Mutational analysis of a nanobody against a putative quinol monooxygenase

The target was a putative quinol monooxygenase from Bacteroidota: MNINLTAIIKSTEGNSDAMKALLLELLADSRKESACIQYDLHQDRENRNVFLFHEIWENQEGLDLHNSQPHIARFVSESVHIIDGPVIIHNTEKLA

The starting nanobody, numbered sequentially along its chain, was: QVQLVETGGGLVQPGGSLRLSCAASGFTFSKRHMGWARQVPGKGLEWVSYISNGGIIDYQDSVKGRFTISRDNAKSTVYLQMNSLKPEDTAVYYCATWGVDWEEGEFDVSWGQGTQVTVSS

Co-folded model of the target and the binder:
Amino acid sequence: MNINLTAIIKSTEGNSDAMKALLLELLADSRKESACIQYDLHQDRENRNVFLFHEIWENQEGLDLHNSQPHIARFVSESVHIIDGPVIIHNTEKLA
Amino acid sequence: QVQLVETGGGLVQPGGSLRLSCAASGFTFSKRHMGWARQVPGKGLEWVSYISNGGIIDYQDSVKGRFTISRDNAKSTVYLQMNSLKPEDTAVYYCATWGVDWEEGEFDVSWGQGTQVTVSS
Repeated sequence: MNINLTAIIKSTEGNSDAMKALLLELLADSRKESACIQYDLHQDRENRNVFLFHEIWENQEGLDLHNSQPHIARFVSESVHIIDGPVIIHNTEKLA
Repeated sequence: QVQLVETGGGLVQPGGSLRLSCAASGFTFSKRHMGWARQVPGKGLEWVSYISNGGIIDYQDSVKGRFTISRDNAKSTVYLQMNSLKPEDTAVYYCATWGVDWEEGEFDVSWGQGTQVTVSS
């Protein structure tokens, strides 16, 4: 069963451009993972500090492996001073 | 409450060795990825090494062959064995943990307070 996620990331004030650059690098690396079906990045039009990933993974094993990848460890390290709070994750059921 | 406490830092001569420890509490250690990052003076925070909850390990290129990360799930502790230390390894070393908390709906990252490593003759 495919895993459908929406992840919400917030940058601190003044750091939205830096966060966007980091998230685009993360996106490029994540899309190379064999279990990654979709990994799309959106930025909120009203609050430019808010970013959303819309992700589809083949299965739970693939998602678990994604979270153990070097590009995730790099994101964790490089975002520490520009991230505002935890990444919020919604594990969703696709209704339509 | 998540807590990470680093120990084992200190002053060492070039070519020397140190072993860092990071004692963790407040979460299910075996389910979390663990890693080390360092703050080199005048630079941003850079990752050093990580070990996943499933035992996947990687290192920044500059430390490969010299540093070894390991974890002891029974003791809720992650280690960084640092051999053949160089002056450029001088930094504050921070332990980190991350993972998805499905109950809270978060990708959670927590950091320790850091331990100073100084490599100088």

All structures and binding outcomes described here were predicted computationally rather than measured.

(1) Y50F/G105V altered two binder loops. In CDR2, Tyr50 had hydrogen-bonded to the backbone of target Ser68 and lain against Ser68, Pro70 and Ala73, while in CDR3, Gly105 had paired backbone to backbone with target Ile89. The mutant showed a loss in predicted affinity. Phe50 lost the hydrogen bond but reached target Gln69, and Val105 kept its pairing and leaned on Ile89. Binder Asp58 and Trp98 gained contact with target Pro70 and Ile72, respectively. Either the missing hydroxyl or the bulk at 105 may have outweighed these additions.

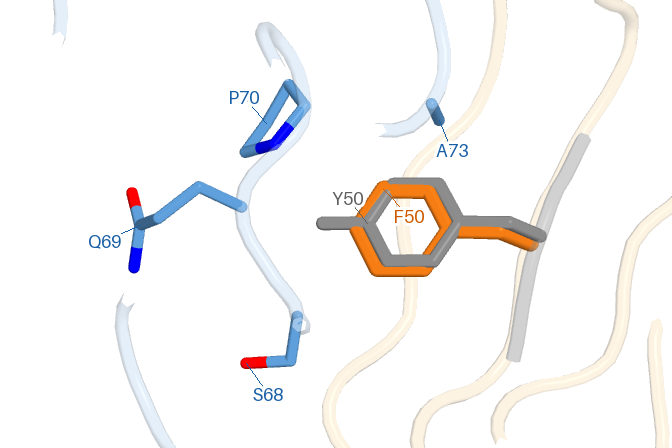
Y50F beside target Ser68, Gln69, Pro70 and Ala73, with the old side chain gray, the new one orange and target residues blue. The close-ups each come from a single predicted structure, whose polar contacts are dashed; the discussion ignores those that don't recur across predictions.

(2) I57T replaced a CDR2 isoleucine that had no persistent contact with the target. This mutant matched the baseline, still the starting design, in predicted binding and was not retained. Thr57 also stayed clear of the target, which probably explained the indifference.

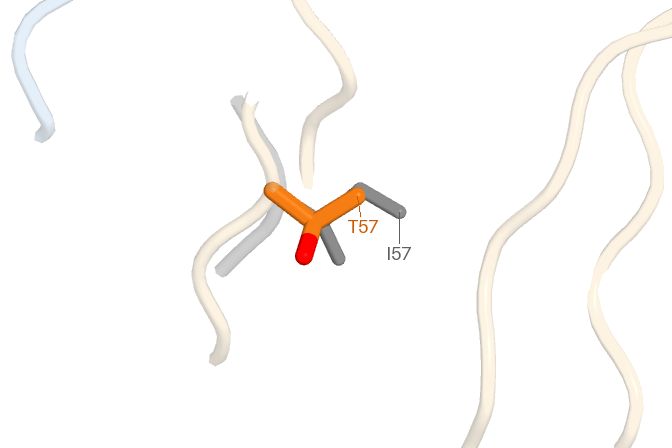
I57T, with no target residue near enough to be drawn.

(3) E106I/F107G changed neighbouring CDR3 residues. Glu106 had rested on target Pro86, while Phe107 had nestled among target Ile72, Val76, Val87 and Ile89 and formed a backbone hydrogen bond with Val87. The mutant was predicted to be a far weaker binder than the baseline. It could not be placed reliably on the target. Removing the ring from that hydrophobic patch was a plausible cause, although the two mutations were not separated.

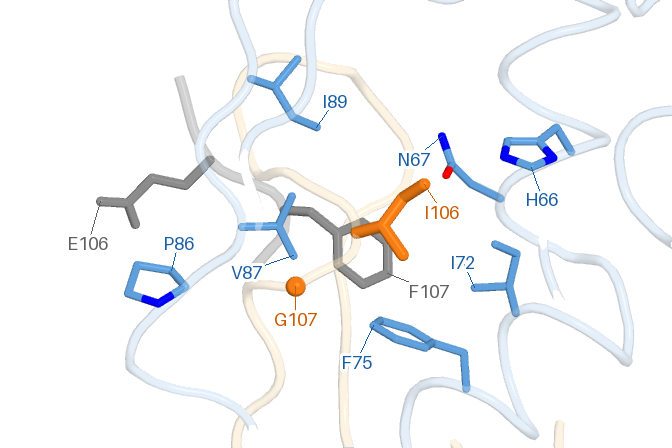
E106I/F107G laid onto the baseline pose, among target residues including Ile72, Phe75, Pro86, Val87 and Ile89.

(4) I56F enlarged a CDR2 residue that had only grazed target Leu65 and Ser68. For predicted binding, the mutation was neutral, and it was set aside. Phe56 merely brushed Ser68, suggesting that the position was too peripheral to exploit a ring.

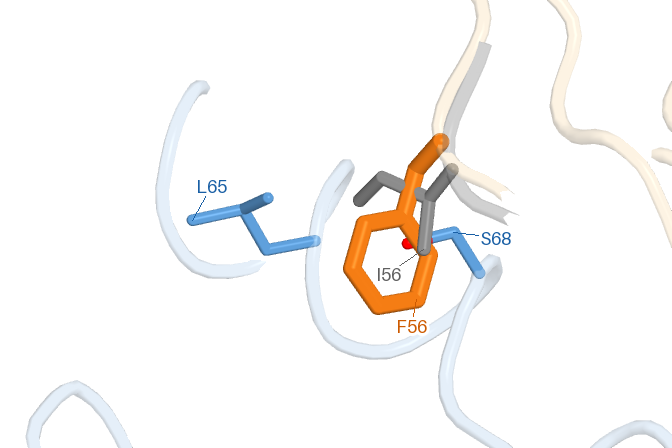
I56F beside target Leu65 and Ser68.

(5) G105F placed a large side chain on the CDR3 glycine whose backbone bonded to target Ile89. Introducing it lowered predicted binding. The hydrogen bond survived and the ring found no partner, so the contacts did not explain the loss. The loop may have needed a small residue here.

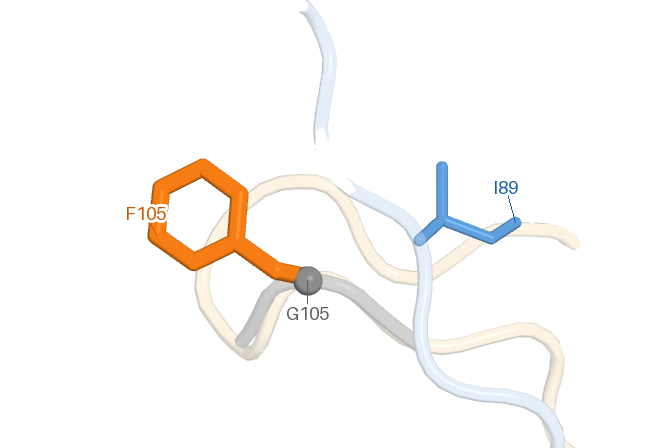
G105F beside target Ile89.

(6) D58Q/F107I replaced CDR2 Asp58, which had lightly touched target Pro70, and CDR3 Phe107, which had lain against target Ile72, Val76, Val87 and Ile89. The pair was predicted to be severely detrimental to binding. No dependable bound arrangement emerged. Isoleucine, though hydrophobic, may have been too short to substitute for the ring, but a contribution from Gln58 could not be excluded.

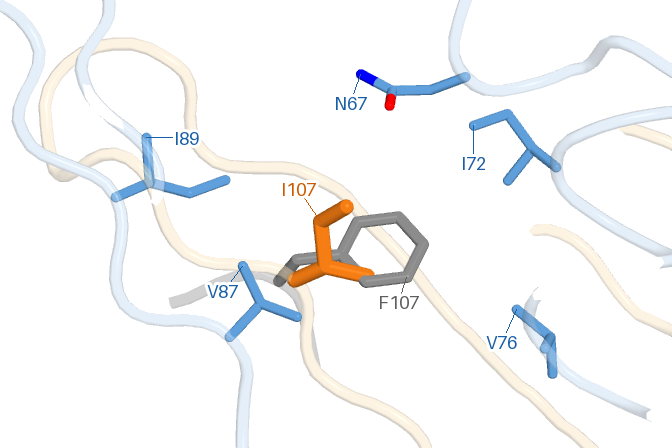
F107I laid onto the baseline pose, with target Asn67, Ile72, Val76, Val87 and Ile89.

(7) E106L removed the charge from the CDR3 residue lying on target Pro86. The mutant showed essentially no change in computed affinity and was not kept. Leu106 touched target Ile88 as well as Pro86. The carboxylate therefore seemed dispensable, while reaching Ile88 brought no evident benefit.

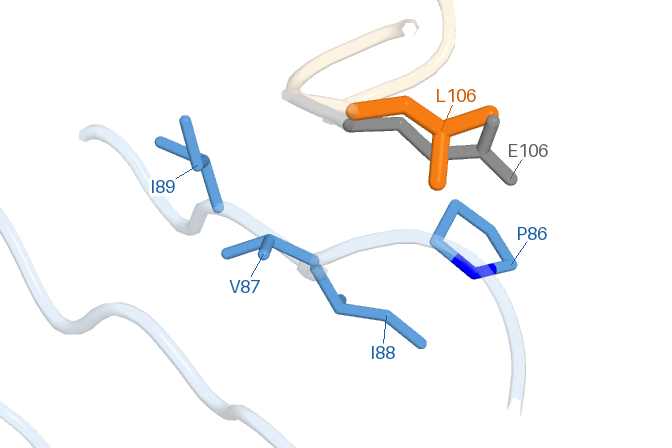
E106L beside target Pro86, Val87, Ile88 and Ile89.

(8) E106D kept the charge next to target Pro86 but shortened the side chain. The nanobody carrying it underperformed the baseline in predicted binding. Asp106 contacted target Pro86 and Ile88, and binder Asp58 settled against target Pro70. With one methylene fewer than glutamate, aspartate probably held its charge closer to a nonpolar surface that could not compensate for displaced water.

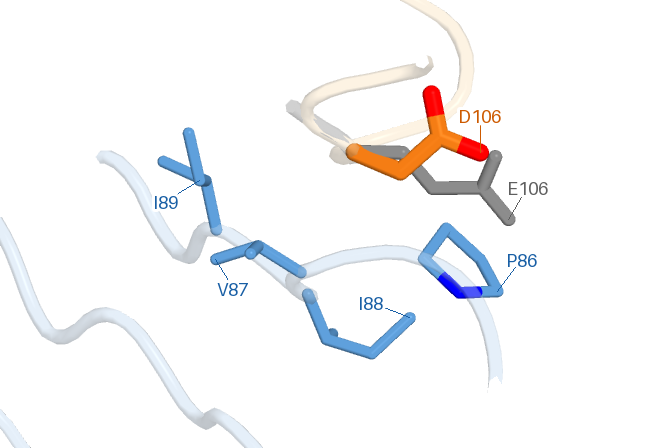
E106D beside target Pro86, Val87, Ile88 and Ile89.

(9) H33N/E106I combined mutations in CDR1 and CDR3. His33 had lain against target Asn67 and Ser68 and bonded to the Asn67 backbone, while Glu106 had touched target Pro86. The mutant was predicted to be a stronger binder and became the baseline. Asn33 kept the bond to Asn67 and added one to Ser68, and Ile106 remained on Pro86. The new hydrogen bond, the nonpolar match with proline, or both could have been responsible.

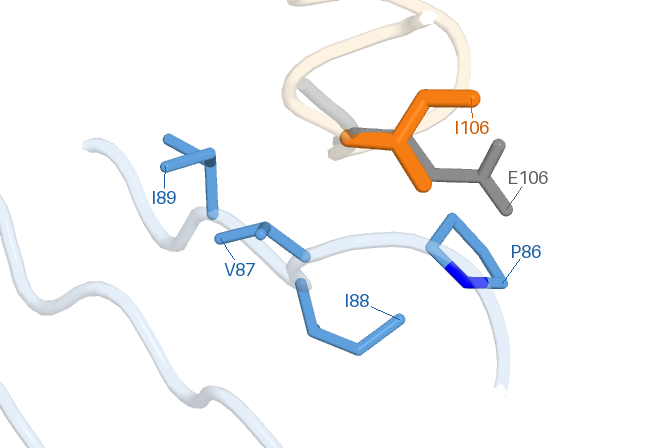
E106I beside target Pro86, Val87, Ile88 and Ile89.

(10) I106N exchanged the newly installed isoleucine on target Pro86 for a polar residue of similar size. In terms of predicted binding, it was strongly detrimental. Asn106 still contacted Pro86 and also reached target Ile88. As with aspartate, a short polar side chain seemed ill suited to this hydrophobic surface, even without a charge.

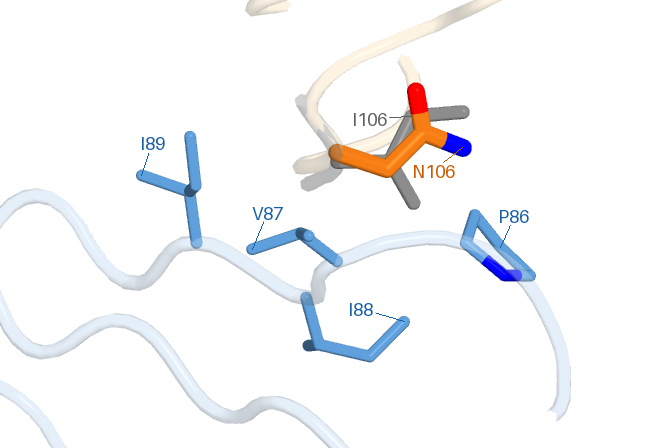
I106N beside target Pro86, Val87, Ile88 and Ile89.

(11) W98H/I106V reduced two CDR3 side chains. Trp98 had bonded to the backbone of target Asn67 and contacted Ala73 and Val76, while Ile106 had lain on target Pro86. Introducing the pair left predicted binding intact, and the baseline was retained. His98 preserved the tryptophan's interactions and added target Ile72, Val106 stayed on Pro86, and binder Asp58 met target Pro70. Each replacement plausibly conserved the relevant chemistry, a ring NH donor at 98 and an aliphatic group at 106.

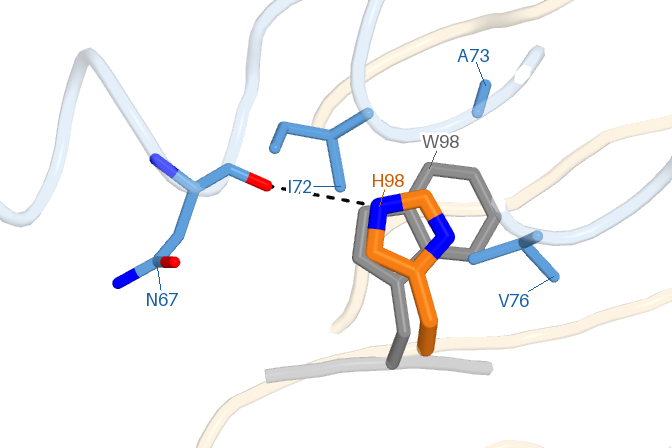
W98H beside target Asn67, Ile72, Ala73 and Val76.

(12) G105S added a small polar side chain where the binder backbone paired with target Ile89. It was predicted to be neutral for binding and was not carried forward. Ser105 maintained the pairing and added nothing, suggesting that a small residue sufficed and glycine itself was not essential.

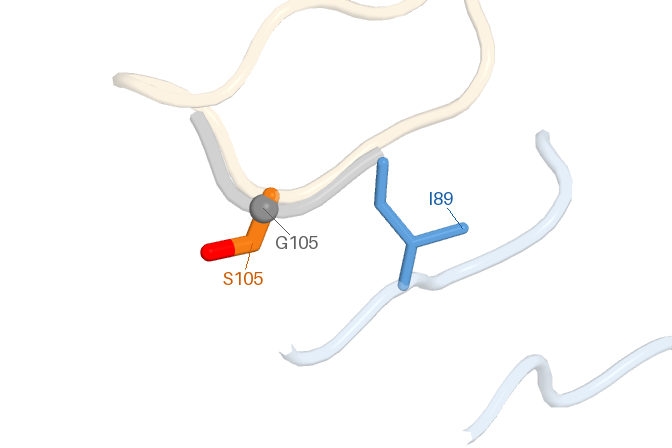
G105S beside target Ile89.

(13) N33H/I106Y restored histidine in place of Asn33, which had hydrogen-bonded to target Asn67 and Ser68, and put tyrosine where Ile106 had met target Pro86. The mutant showed a large loss in predicted affinity. His33 kept the Asn67 bond but touched Ser68 without bonding to it, and Tyr106 lay on Pro86. The reversion may have undone an earlier gain, and the bulky phenol may have fitted poorly, but their shares could not be separated.

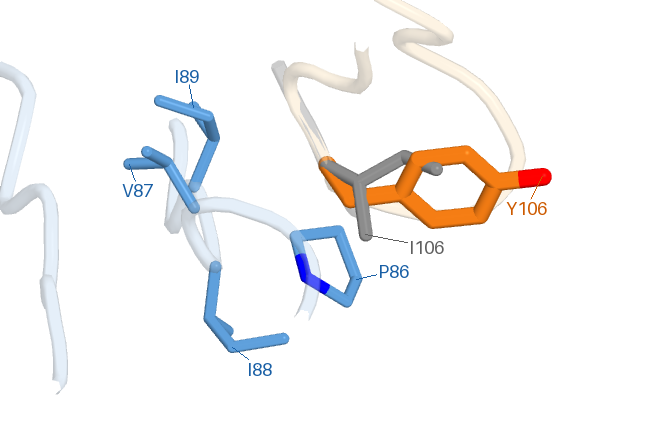
I106Y beside target Pro86, Val87, Ile88 and Ile89.

(14) N53S shortened a CDR2 residue in glancing contact with target Ser68. This mutant equalled the baseline in modelled binding and was not adopted. Ser53 made no lasting contact, so the original touch had probably contributed little.

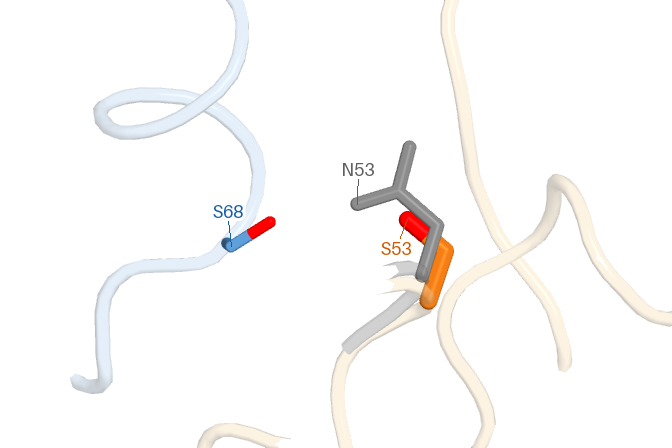
N53S near target Ser68.

(15) G105F, now on the H33N/E106I baseline, again replaced the glycine paired with target Ile89. The mutant was predicted to be a weaker binder than the baseline. Phe105 once more offered only the backbone hydrogen bond. Given the tolerance of serine, bulk appeared to be the difficulty, perhaps through an effect on loop shape.

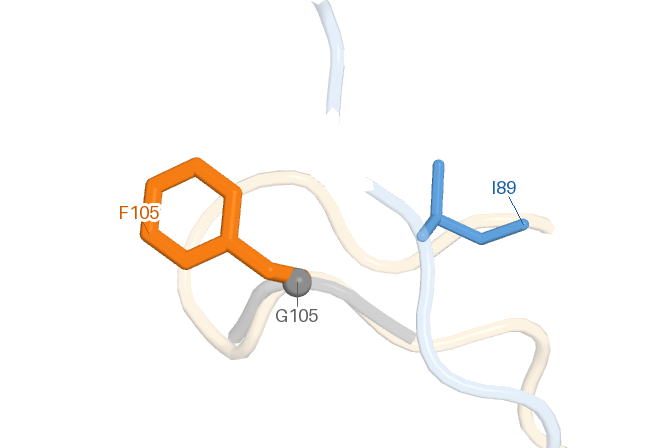
G105F next to target Ile89.

(16) N33F put an aromatic ring in place of the CDR1 amide that had bonded to target Ser68 and the Asn67 backbone. Introducing it raised predicted binding, and the mutant became the baseline. Phe33 lay against both residues without hydrogen bonds, and binder Trp98 also lost its bond to Asn67. However, framework Trp47 gained contact with target Pro70 and a backbone hydrogen bond to target Ser77, while binder Ile56 closed onto Ser68. Nonpolar packing and these adjustments apparently outweighed the lost bonds.

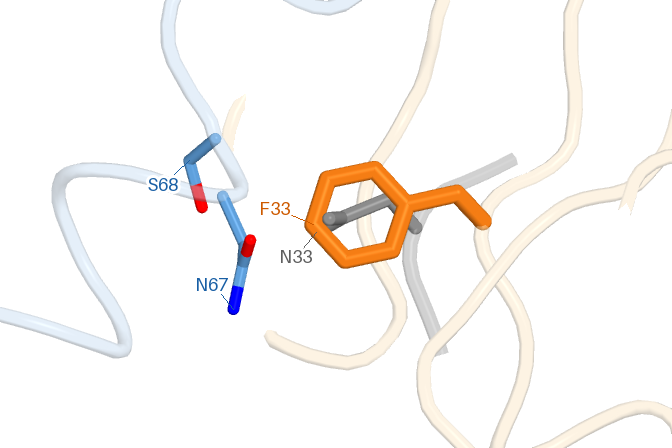
N33F beside target Asn67 and Ser68.

(17) F33L substituted a smaller aliphatic group for the ring lying against target Asn67 and Ser68. It was predicted to be beneficial for binding and was carried forward. Leu33 touched only Ser68, binder Trp98 recovered its bond to the Asn67 backbone, and binder Tyr50 reached target Gln69. Binder Val100, Trp102 and Phe107 lost contact with target Ile89, Leu5 and Ile72, respectively. Leucine may have preserved nonpolar packing while leaving room for the Trp98 hydrogen bond.

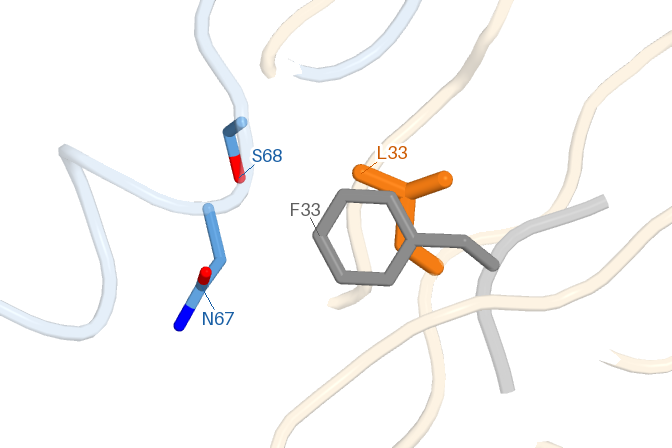
F33L beside target Asn67 and Ser68.

(18) F107N put a polar amide in place of the CDR3 phenylalanine that had contacted target Asn67, Val76, Val87 and Ile89 and paired with the Val87 backbone. As far as predicted binding went, it was highly detrimental and was discarded. No trustworthy complex was obtained. Asparagine presumably could neither fill the space left by the ring nor satisfy its amide among the largely nonpolar neighbours.

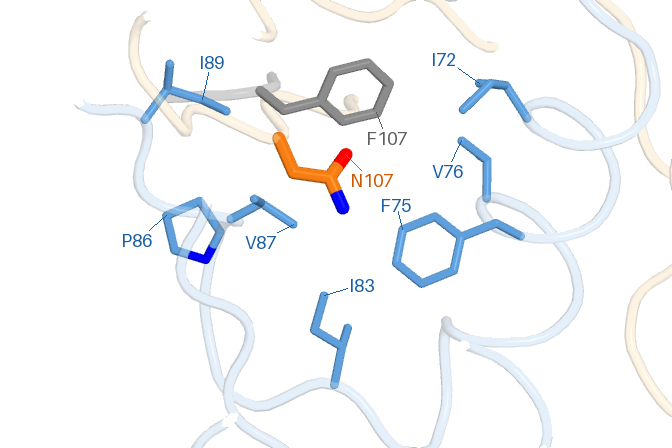
F107N laid onto the baseline pose, among target residues including Ile72, Phe75, Val76, Val87 and Ile89.

The best design overall was mutant 17, which differed from the start by H33L/E106I and was predicted to bind far better, with a confidently modelled interface: QVQLVETGGGLVQPGGSLRLSCAASGFTFSKRLMGWARQVPGKGLEWVSYISNGGIIDYQDSVKGRFTISRDNAKSTVYLQMNSLKPEDTAVYYCATWGVDWEEGIFDVSWGQGTQVTVSS

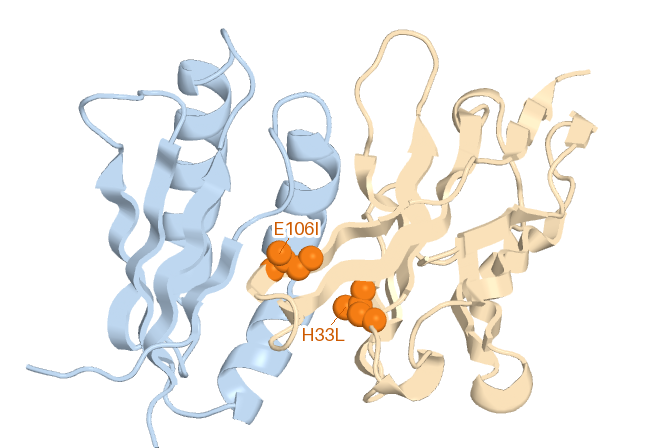
The final complex, with the target pale blue, the binder pale orange and the H33L/E106I side chains as orange spheres.

Taken together, the predictions favoured a binder that covered the target's helical face from Asn67 to Val80 and ran CDR3 along Pro86 to Ile89, secured by backbone hydrogen bonds from positions 105 and 107. They favoured phenylalanine at 107, since every mutant lacking it fared far worse, although only F107N isolated that position. Position 105 called for glycine or serine. Position 106 accepted aliphatic residues, though isoleucine was never shown on its own to surpass glutamate. At 33, leucine was preferred to phenylalanine, and phenylalanine to asparagine.

Binder Tyr50 and Trp98 supplied hydrogen bonds to the target backbone, and the paired mutations were consistent with keeping a donor at each. Binder Leu45, Trp47, Trp102, Val109 and Trp111 completed the hydrophobic interface but were not varied, while the mutations at 53, 56 and 57 made little difference. The predictions argued against removing the ring at 107, adding bulk at 105, or placing a short polar residue, and possibly tyrosine, at 106.